A tyrosine near the start of the target's chain stood out at this binding site, offering both an aromatic face and a hydroxyl beside a strip of hydrophobic residues. The target was an anaerobic benzoate catabolism transcriptional regulator from Clostridia, possibly a single domain of it, and the starting design was an 84-residue helical minibinder. All structures and binding changes described here were computed, and none was measured.

Target sequence: MEYFEILGIIVCEMRKEKKMSRKTLAMETGYSSTQIGRLERGKIKNPAYKMIAEIENVLDINMRSEIENFANKSDDKIAGIYKN

Starting binder sequence: MSEEEEELYNVIWMLFLMKEYLIFMRKQLKKGGLKEPIESVKAGVAERREILEKAAKSASDEELIKEAEASLSSALEKIRELES

Here is the predicted structure of the unmutated complex.
């Protein structure tokens, strides 16, 4: 796992939690479904802050907080297993 | 907003992400397994240091420059902590 892949994991999880399709997120942010898909798959090594800000706005999340939560949830995931 | 200021925002975000990635990977890996994550982040930090230095020559927002410098120092400090 590379450092730039974490953002894509979080975007995918939060979009699914909001029950939003990738197509809908693309339309709401003004990005293509292909670019949203590349971000989610960790293929964008240096995502622009503007892209991050638009996704934050559409999903109604705080991206700094979500990244921090992801990094700290690892204690629970590591302790839970095996399955992480 | 200038191109230099946009680059500084991106620097701040990516340095934050790199630091949280190291926190995450430390919890995921045995102590000897952090060599590759640390090397990857070192390369990313070095690249962002170059971007910061160039952008700071033209940027007029002194507070943004200070924030980017603090972000760089914080990421370097995390690397040193994990290597000690």

That tyrosine, the target's Tyr3, lay against the binder's first helix, which supplied most of the interface. Each design was made from the running best, initially the starting binder, and compared with it.

## Design 1: Phe16 to Leu

The binder's Phe16 rested against the target's Arg64, Ile67 and Glu68. Engineered into the starting binder, the Leu mutation tightened predicted binding and was carried forward. Leu kept the same partners, so its smaller, more flexible side chain may simply have fitted better. Nearby, the binder's Leu17 gained contact with the target's Leu7.

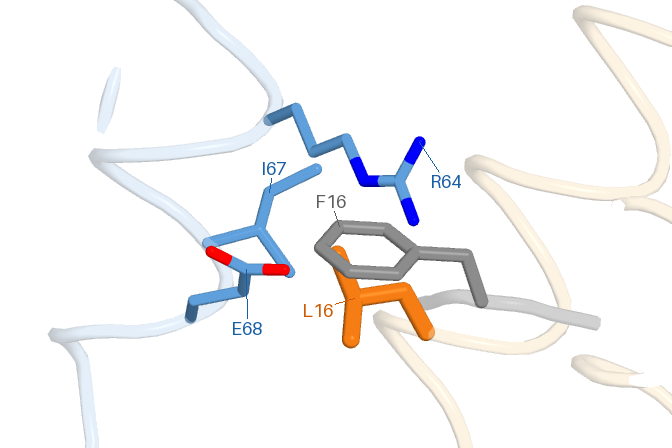
Phe16 to Leu beside the target's Arg64, Ile67 and Glu68, with the old side chain gray, the new one orange and target residues blue. Throughout, dashed lines are the polar contacts of just the one model drawn; the text counts only contacts that most of the models share.

## Design 2: Gly32 to Glu

Gly32, in a binder loop, had no lasting contact with the target. In the Glu variant, predicted recognition was about equal to that of the running best, which stayed unchanged. Glu also remained clear of the target, probably explaining the indifference.

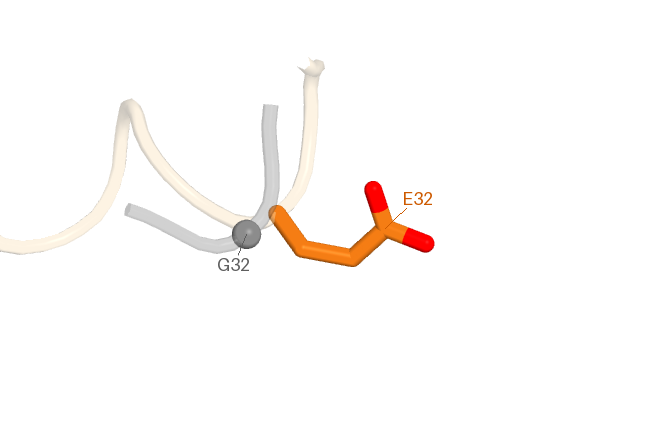
Gly32 to Glu, with no target residue near enough to draw.

## Design 3: Leu16 to Ile and Glu67 to Arg

The binder's Leu16 touched the target's Arg64, Ile67 and Glu68, while its Glu67, on the third helix, formed a salt bridge with Arg64. Introducing both mutations brought a large decline in predicted binding, and they were dropped. Ile reached only Arg64, and the new Arg made no persistent target contact. Poorer packing, the lost salt bridge or both could have been responsible.

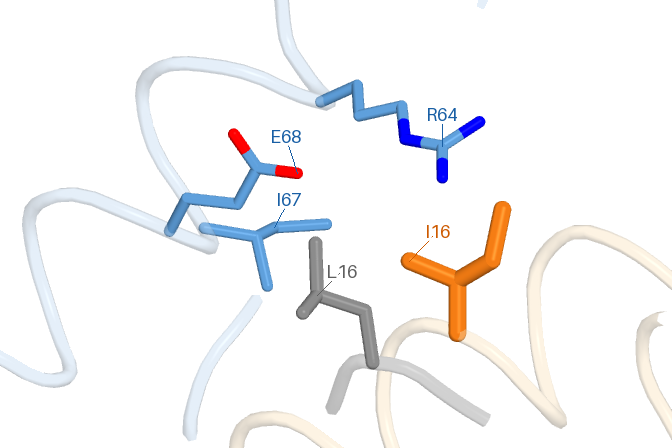
Leu16 to Ile near the target's Arg64, Ile67 and Glu68.

## Design 4: Glu20 to Tyr and Tyr21 to Phe

The binder's Glu20 lay against the target's Ile67 and Glu68. Its Tyr21 covered the target's Met1, Glu2, Tyr3 and Ile6 and hydrogen-bonded to the Met1 backbone. After these mutations, the binder was predicted to bind more loosely, and neither was kept. Tyr20 added contact with the target's Ala71, while Phe21 kept its neighbours but lost the hydrogen bond. The ring at 20 may have been too bulky, though the effects were not separated.

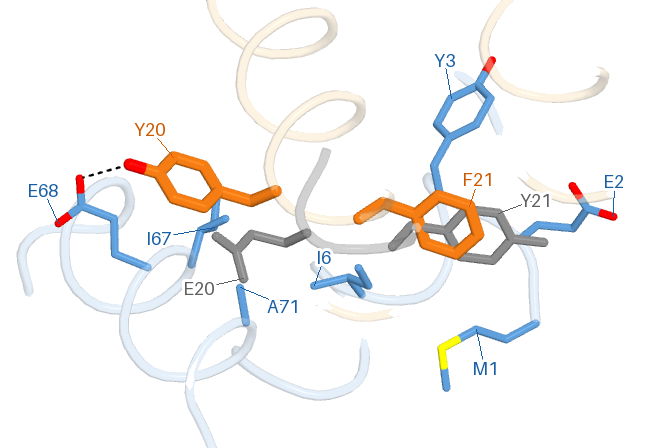
Tyr21 to Phe and Glu20 to Tyr, with the target's Met1, Glu2, Tyr3, Ile6, Ile67, Glu68 and Ala71.

## Design 5: Leu16 to Tyr

Leu16 on the binder sat against the target's Arg64, Ile67 and Glu68. With Tyr there, predicted binding was far down on the running best, so Leu stayed. Tyr hydrogen-bonded to the Arg64 backbone and still touched Arg64 and Ile67, but lost Glu68. Since Leu had also beaten Phe, this spot seemed poorly suited to aromatic rings.

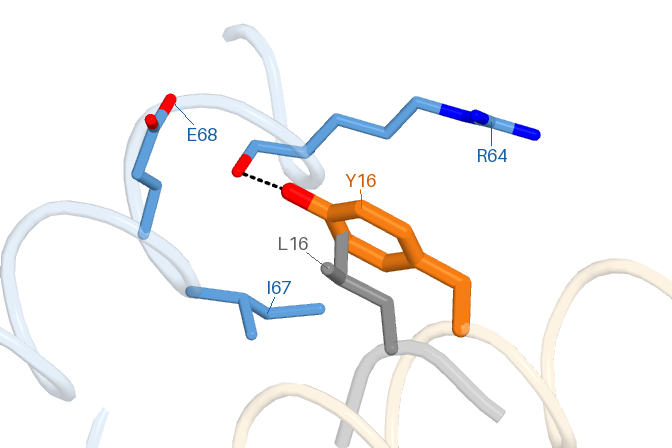
Leu16 to Tyr beside the target's Arg64, Ile67 and Glu68.

## Design 6: Glu6 to Pro and Met14 to Phe

In the binder's first helix, Glu6 touched the target's Tyr49 and Lys50, and Met14 its Tyr3 and Pro47. Built into the running best, the pair loosened predicted binding and was discarded. Pro retained only Tyr49, while Phe added the target's Leu7. Proline may have disturbed the helix, or the ring may have crowded the interface.

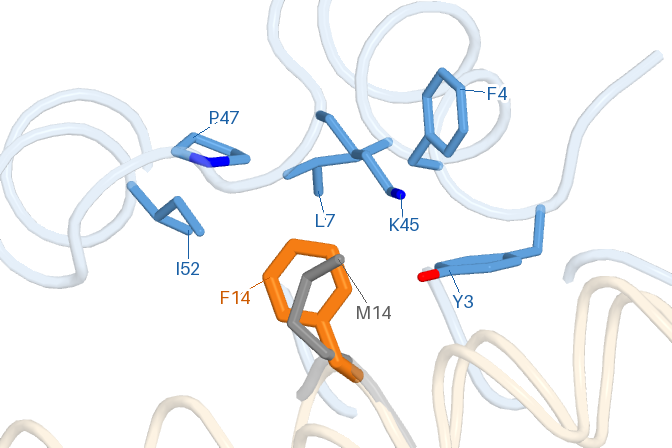
Met14 to Phe among the target's Tyr3, Phe4, Leu7, Lys45, Pro47 and Ile52.

## Design 7: Ile23 to Met and Lys27 to Pro

The binder's Ile23 met the target's Ala71, and its Lys27 hydrogen-bonded to the Ala71 backbone and formed a salt bridge with Asp75. In this variant, predicted recognition was poorer, and the running best stood. Met only grazed Ala71, and Pro only grazed Asp75. Proline cannot replace lysine's polar bonds and tends to kink helices, though Met may have shared the blame.

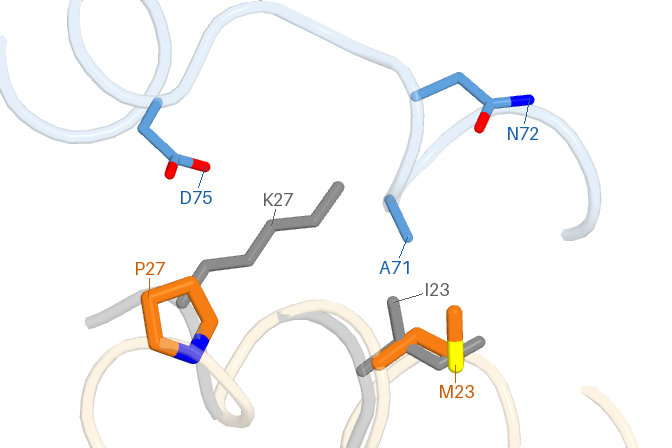
Lys27 to Pro and Ile23 to Met near the target's Ala71, Asn72 and Asp75.

## Design 8: Tyr21 to Leu

The binder's Tyr21 covered the target's Met1, Glu2, Tyr3 and Ile6, with a hydrogen bond to the Met1 backbone. Introducing Leu gave no real shift in predicted binding, and Tyr was retained. Leu touched the same residues without the bond, suggesting that coverage mattered more than the hydroxyl. That also pointed tentatively to Tyr20 as the problem in design 4.

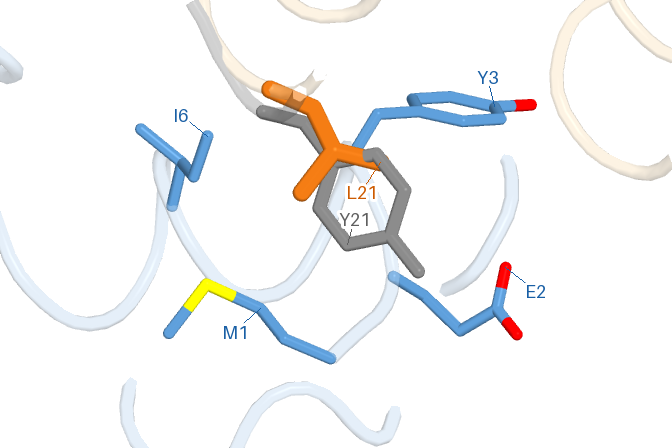
Tyr21 to Leu against the target's Met1, Glu2, Tyr3 and Ile6.

## Design 9: Glu6 to Met

The binder's Glu6 leaned on the target's Tyr49 and Lys50. After the mutation to Met, the binder was expected to bind much as before, and Glu stayed. Met kept both contacts, so the negative charge appeared dispensable despite the nearby lysine.

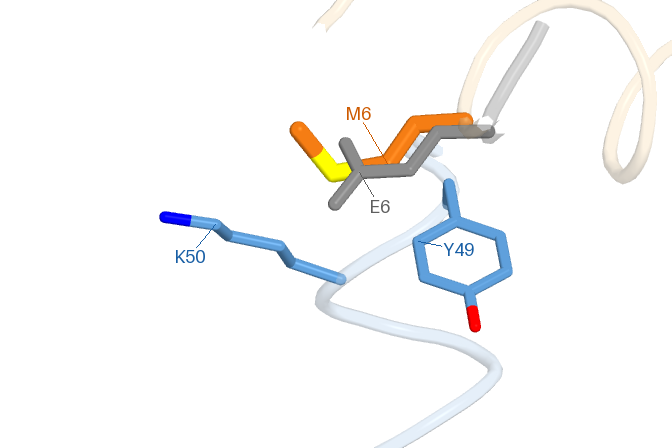
Glu6 to Met beside the target's Tyr49 and Lys50.

## Design 10: Glu20 to Asp and Phe24 to Leu

The binder's Glu20 touched the target's Ile67 and Glu68, and its Phe24 the target's Met1 and Phe70. With Asp and Leu in their places, predicted binding was sharply down, and both were rejected. Leu kept its partners and added the target's Ala71. The shorter Asp still touched Ile67 but set its charge close to Glu68, a possible source of repulsion, although it was never tested alone.

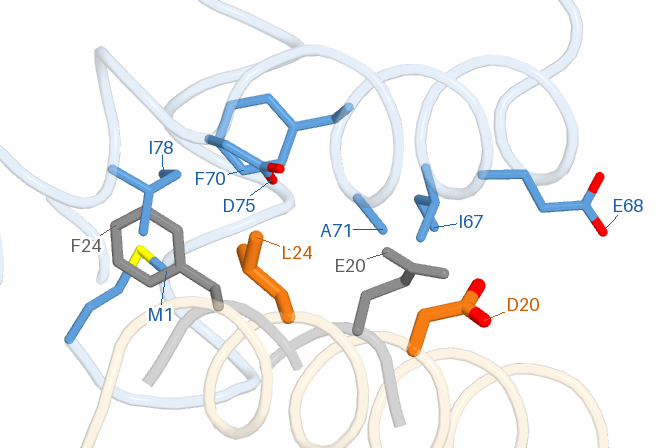
Phe24 to Leu and Glu20 to Asp, with the target's Met1, Ile67, Glu68, Phe70, Ala71, Asp75 and Ile78.

## Design 11: Glu63 to Ala

Glu63, on the binder's third helix, made no regular contact with the target. Engineered into the running best, the Ala mutation roughly preserved predicted binding and was not adopted. Ala was likewise out of contact, consistent with a position outside the interface.

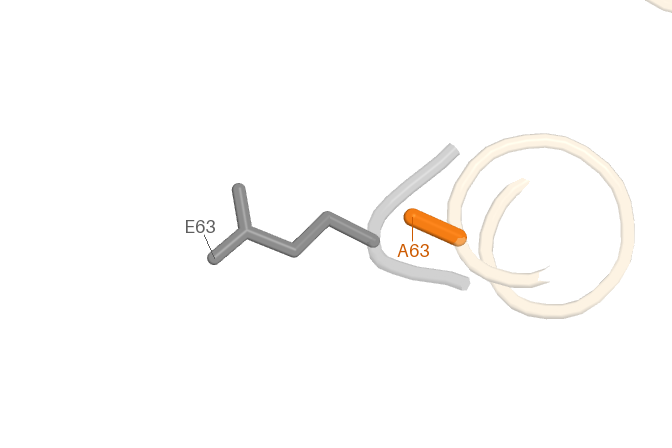
Glu63 to Ala, with no target residue within drawing range.

## Design 12: Trp13 to Ile and Met14 to Gln

The binder's Trp13 lay against the target's Tyr49 and Ile52, and its Met14 against Tyr3 and Pro47. In the double variant, predicted recognition was improved, making it the new running best. Ile13 settled among the target's Ile52, Met63 and Ile67, while Gln14 touched and hydrogen-bonded to its Asn46, to which the binder's Asn10 now bonded too. An aliphatic side chain plausibly suited the greasy patch, and an amide the polar loop, but neither could be credited alone.

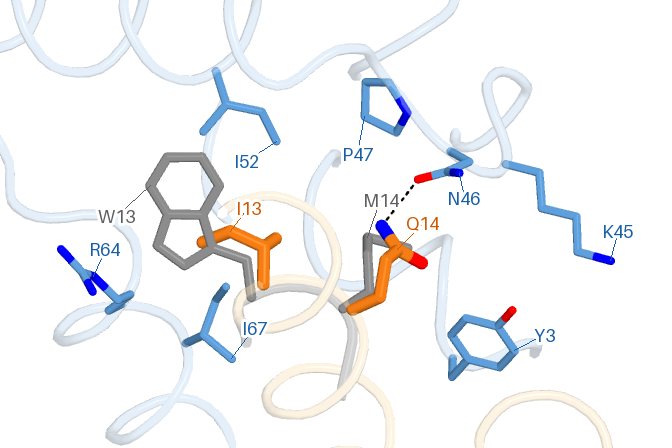
Trp13 to Ile and Met14 to Gln, with the target's Tyr3, Lys45, Asn46, Pro47, Ile52, Arg64 and Ile67.

## Design 13: Ile12 to Val

The binder's Ile12 rested on the target's Arg64. Introducing Val left predicted binding essentially unchanged, and Ile was kept. The shorter side chain only brushed Arg64, suggesting that this contact contributed little.

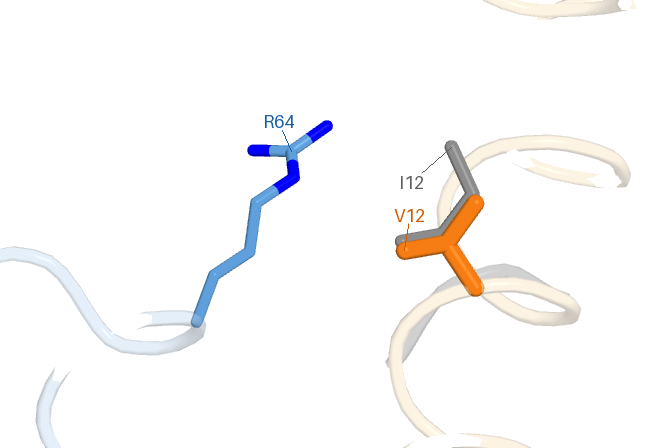
Ile12 to Val next to the target's Arg64.

## Design 14: Tyr21 to Val

The binder's Tyr21 still spanned the target's Met1, Glu2, Tyr3 and Ile6 and bonded to the Met1 backbone. After the mutation to Val, the binder was predicted to bind far more loosely, so Tyr stayed. Val reached only Tyr3. Unlike Leu, it was probably too short to cover this surface, and it also favors helices less.

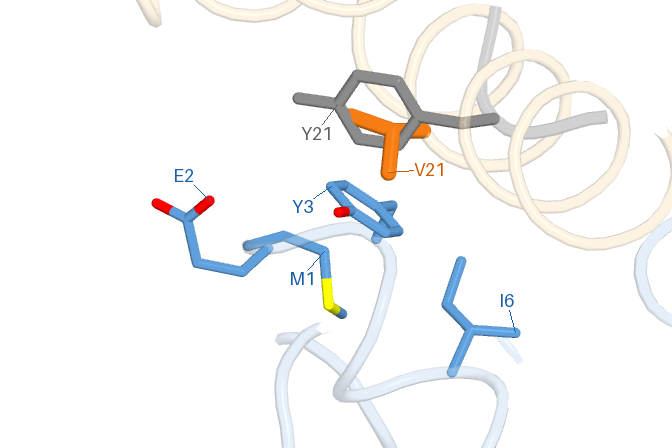
Tyr21 to Val facing the target's Met1, Glu2, Tyr3 and Ile6.

## Design 15: Phe24 to Glu

The binder's Phe24 now touched the target's Met1, Phe70 and Ile78. With Glu there, predicted binding was about level with the running best, which kept Phe. Glu held on to Phe70 and hydrogen-bonded to the target's Ser74, while the binder's Met25 took up contact with the target's Met1. These gains may have offset the lost ring.

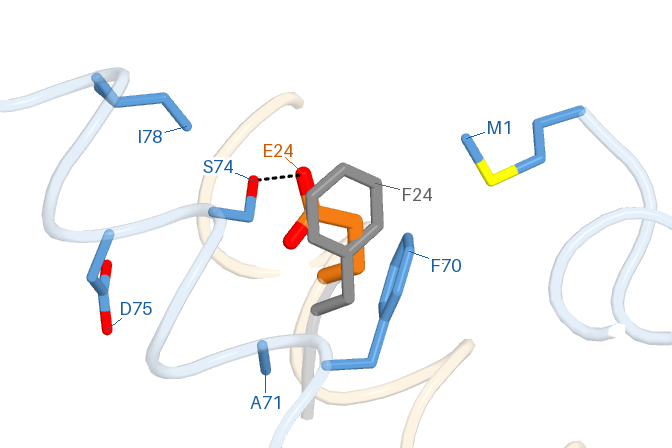
Phe24 to Glu among the target's Met1, Phe70, Ala71, Ser74, Asp75 and Ile78.

## Design 16: Leu17 to Tyr

The binder's Leu17 nestled against the target's Ile6, Leu7 and Ile67. Placed in the running best, the Tyr mutation loosened predicted binding and was dropped. Tyr kept those partners and added the target's Tyr3 and Phe4, but the binder's Asn10 lost its bond to the target's Asn46. The larger ring may have nudged the helix out of position.

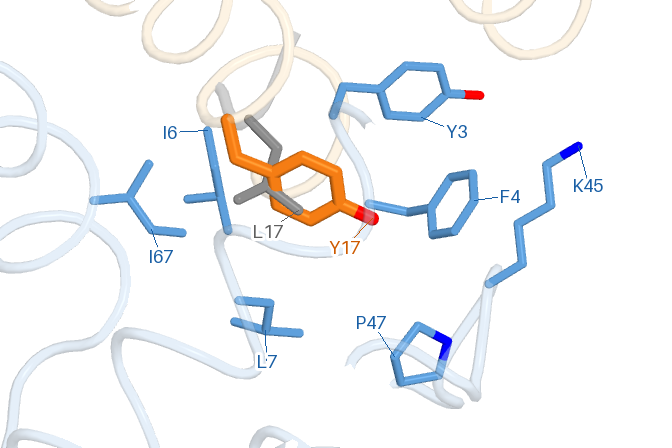
Leu17 to Tyr among the target's Tyr3, Phe4, Ile6, Leu7, Lys45, Pro47 and Ile67.

## The final design and the target's preferences

The best overall was design 12, carrying Phe16 to Leu, Trp13 to Ile and Met14 to Gln. It was predicted to bind better than the starting binder, with a confidently modelled interface.

Final binder sequence: MSEEEEELYNVIIQLLLMKEYLIFMRKQLKKGGLKEPIESVKAGVAERREILEKAAKSASDEELIKEAEASLSSALEKIRELES

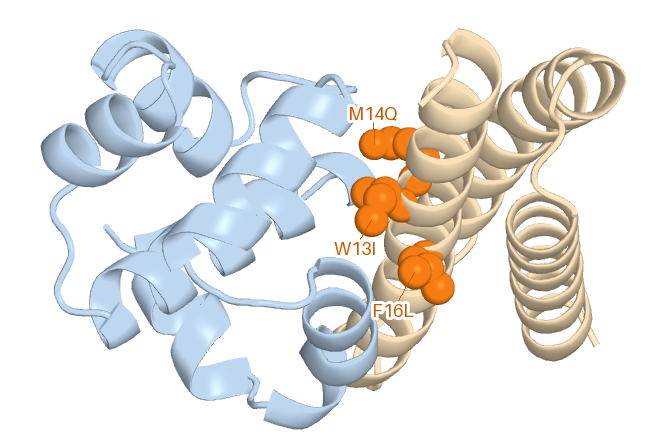
The whole final complex, with the target pale blue, the binder pale orange and side chains that differ from the start as orange spheres.

The predictions favored a binder helix presenting medium-sized aliphatic side chains around the target's Ile67: Leu at 16 and 17, and Ile at 13, the last tested only together with Gln14. They favored amides at binder positions 10 and 14 facing the target's Asn46, on that same joint evidence. Position 21 needed enough reach to cover the start of the target's chain, which Tyr or Leu supplied. Binder positions 6, 12, 24, 32 and 63 tolerated the single mutations tried.

The predictions disfavored aromatic rings at 16, Tyr at 17 and Val at 21, and extra contacts alone were no guarantee of improvement. Less certainly, because the mutations came in pairs, they favored keeping the binder's Glu20, Lys27 and the salt bridge from its Glu67 to the target's Arg64, and avoiding proline in the interface helix.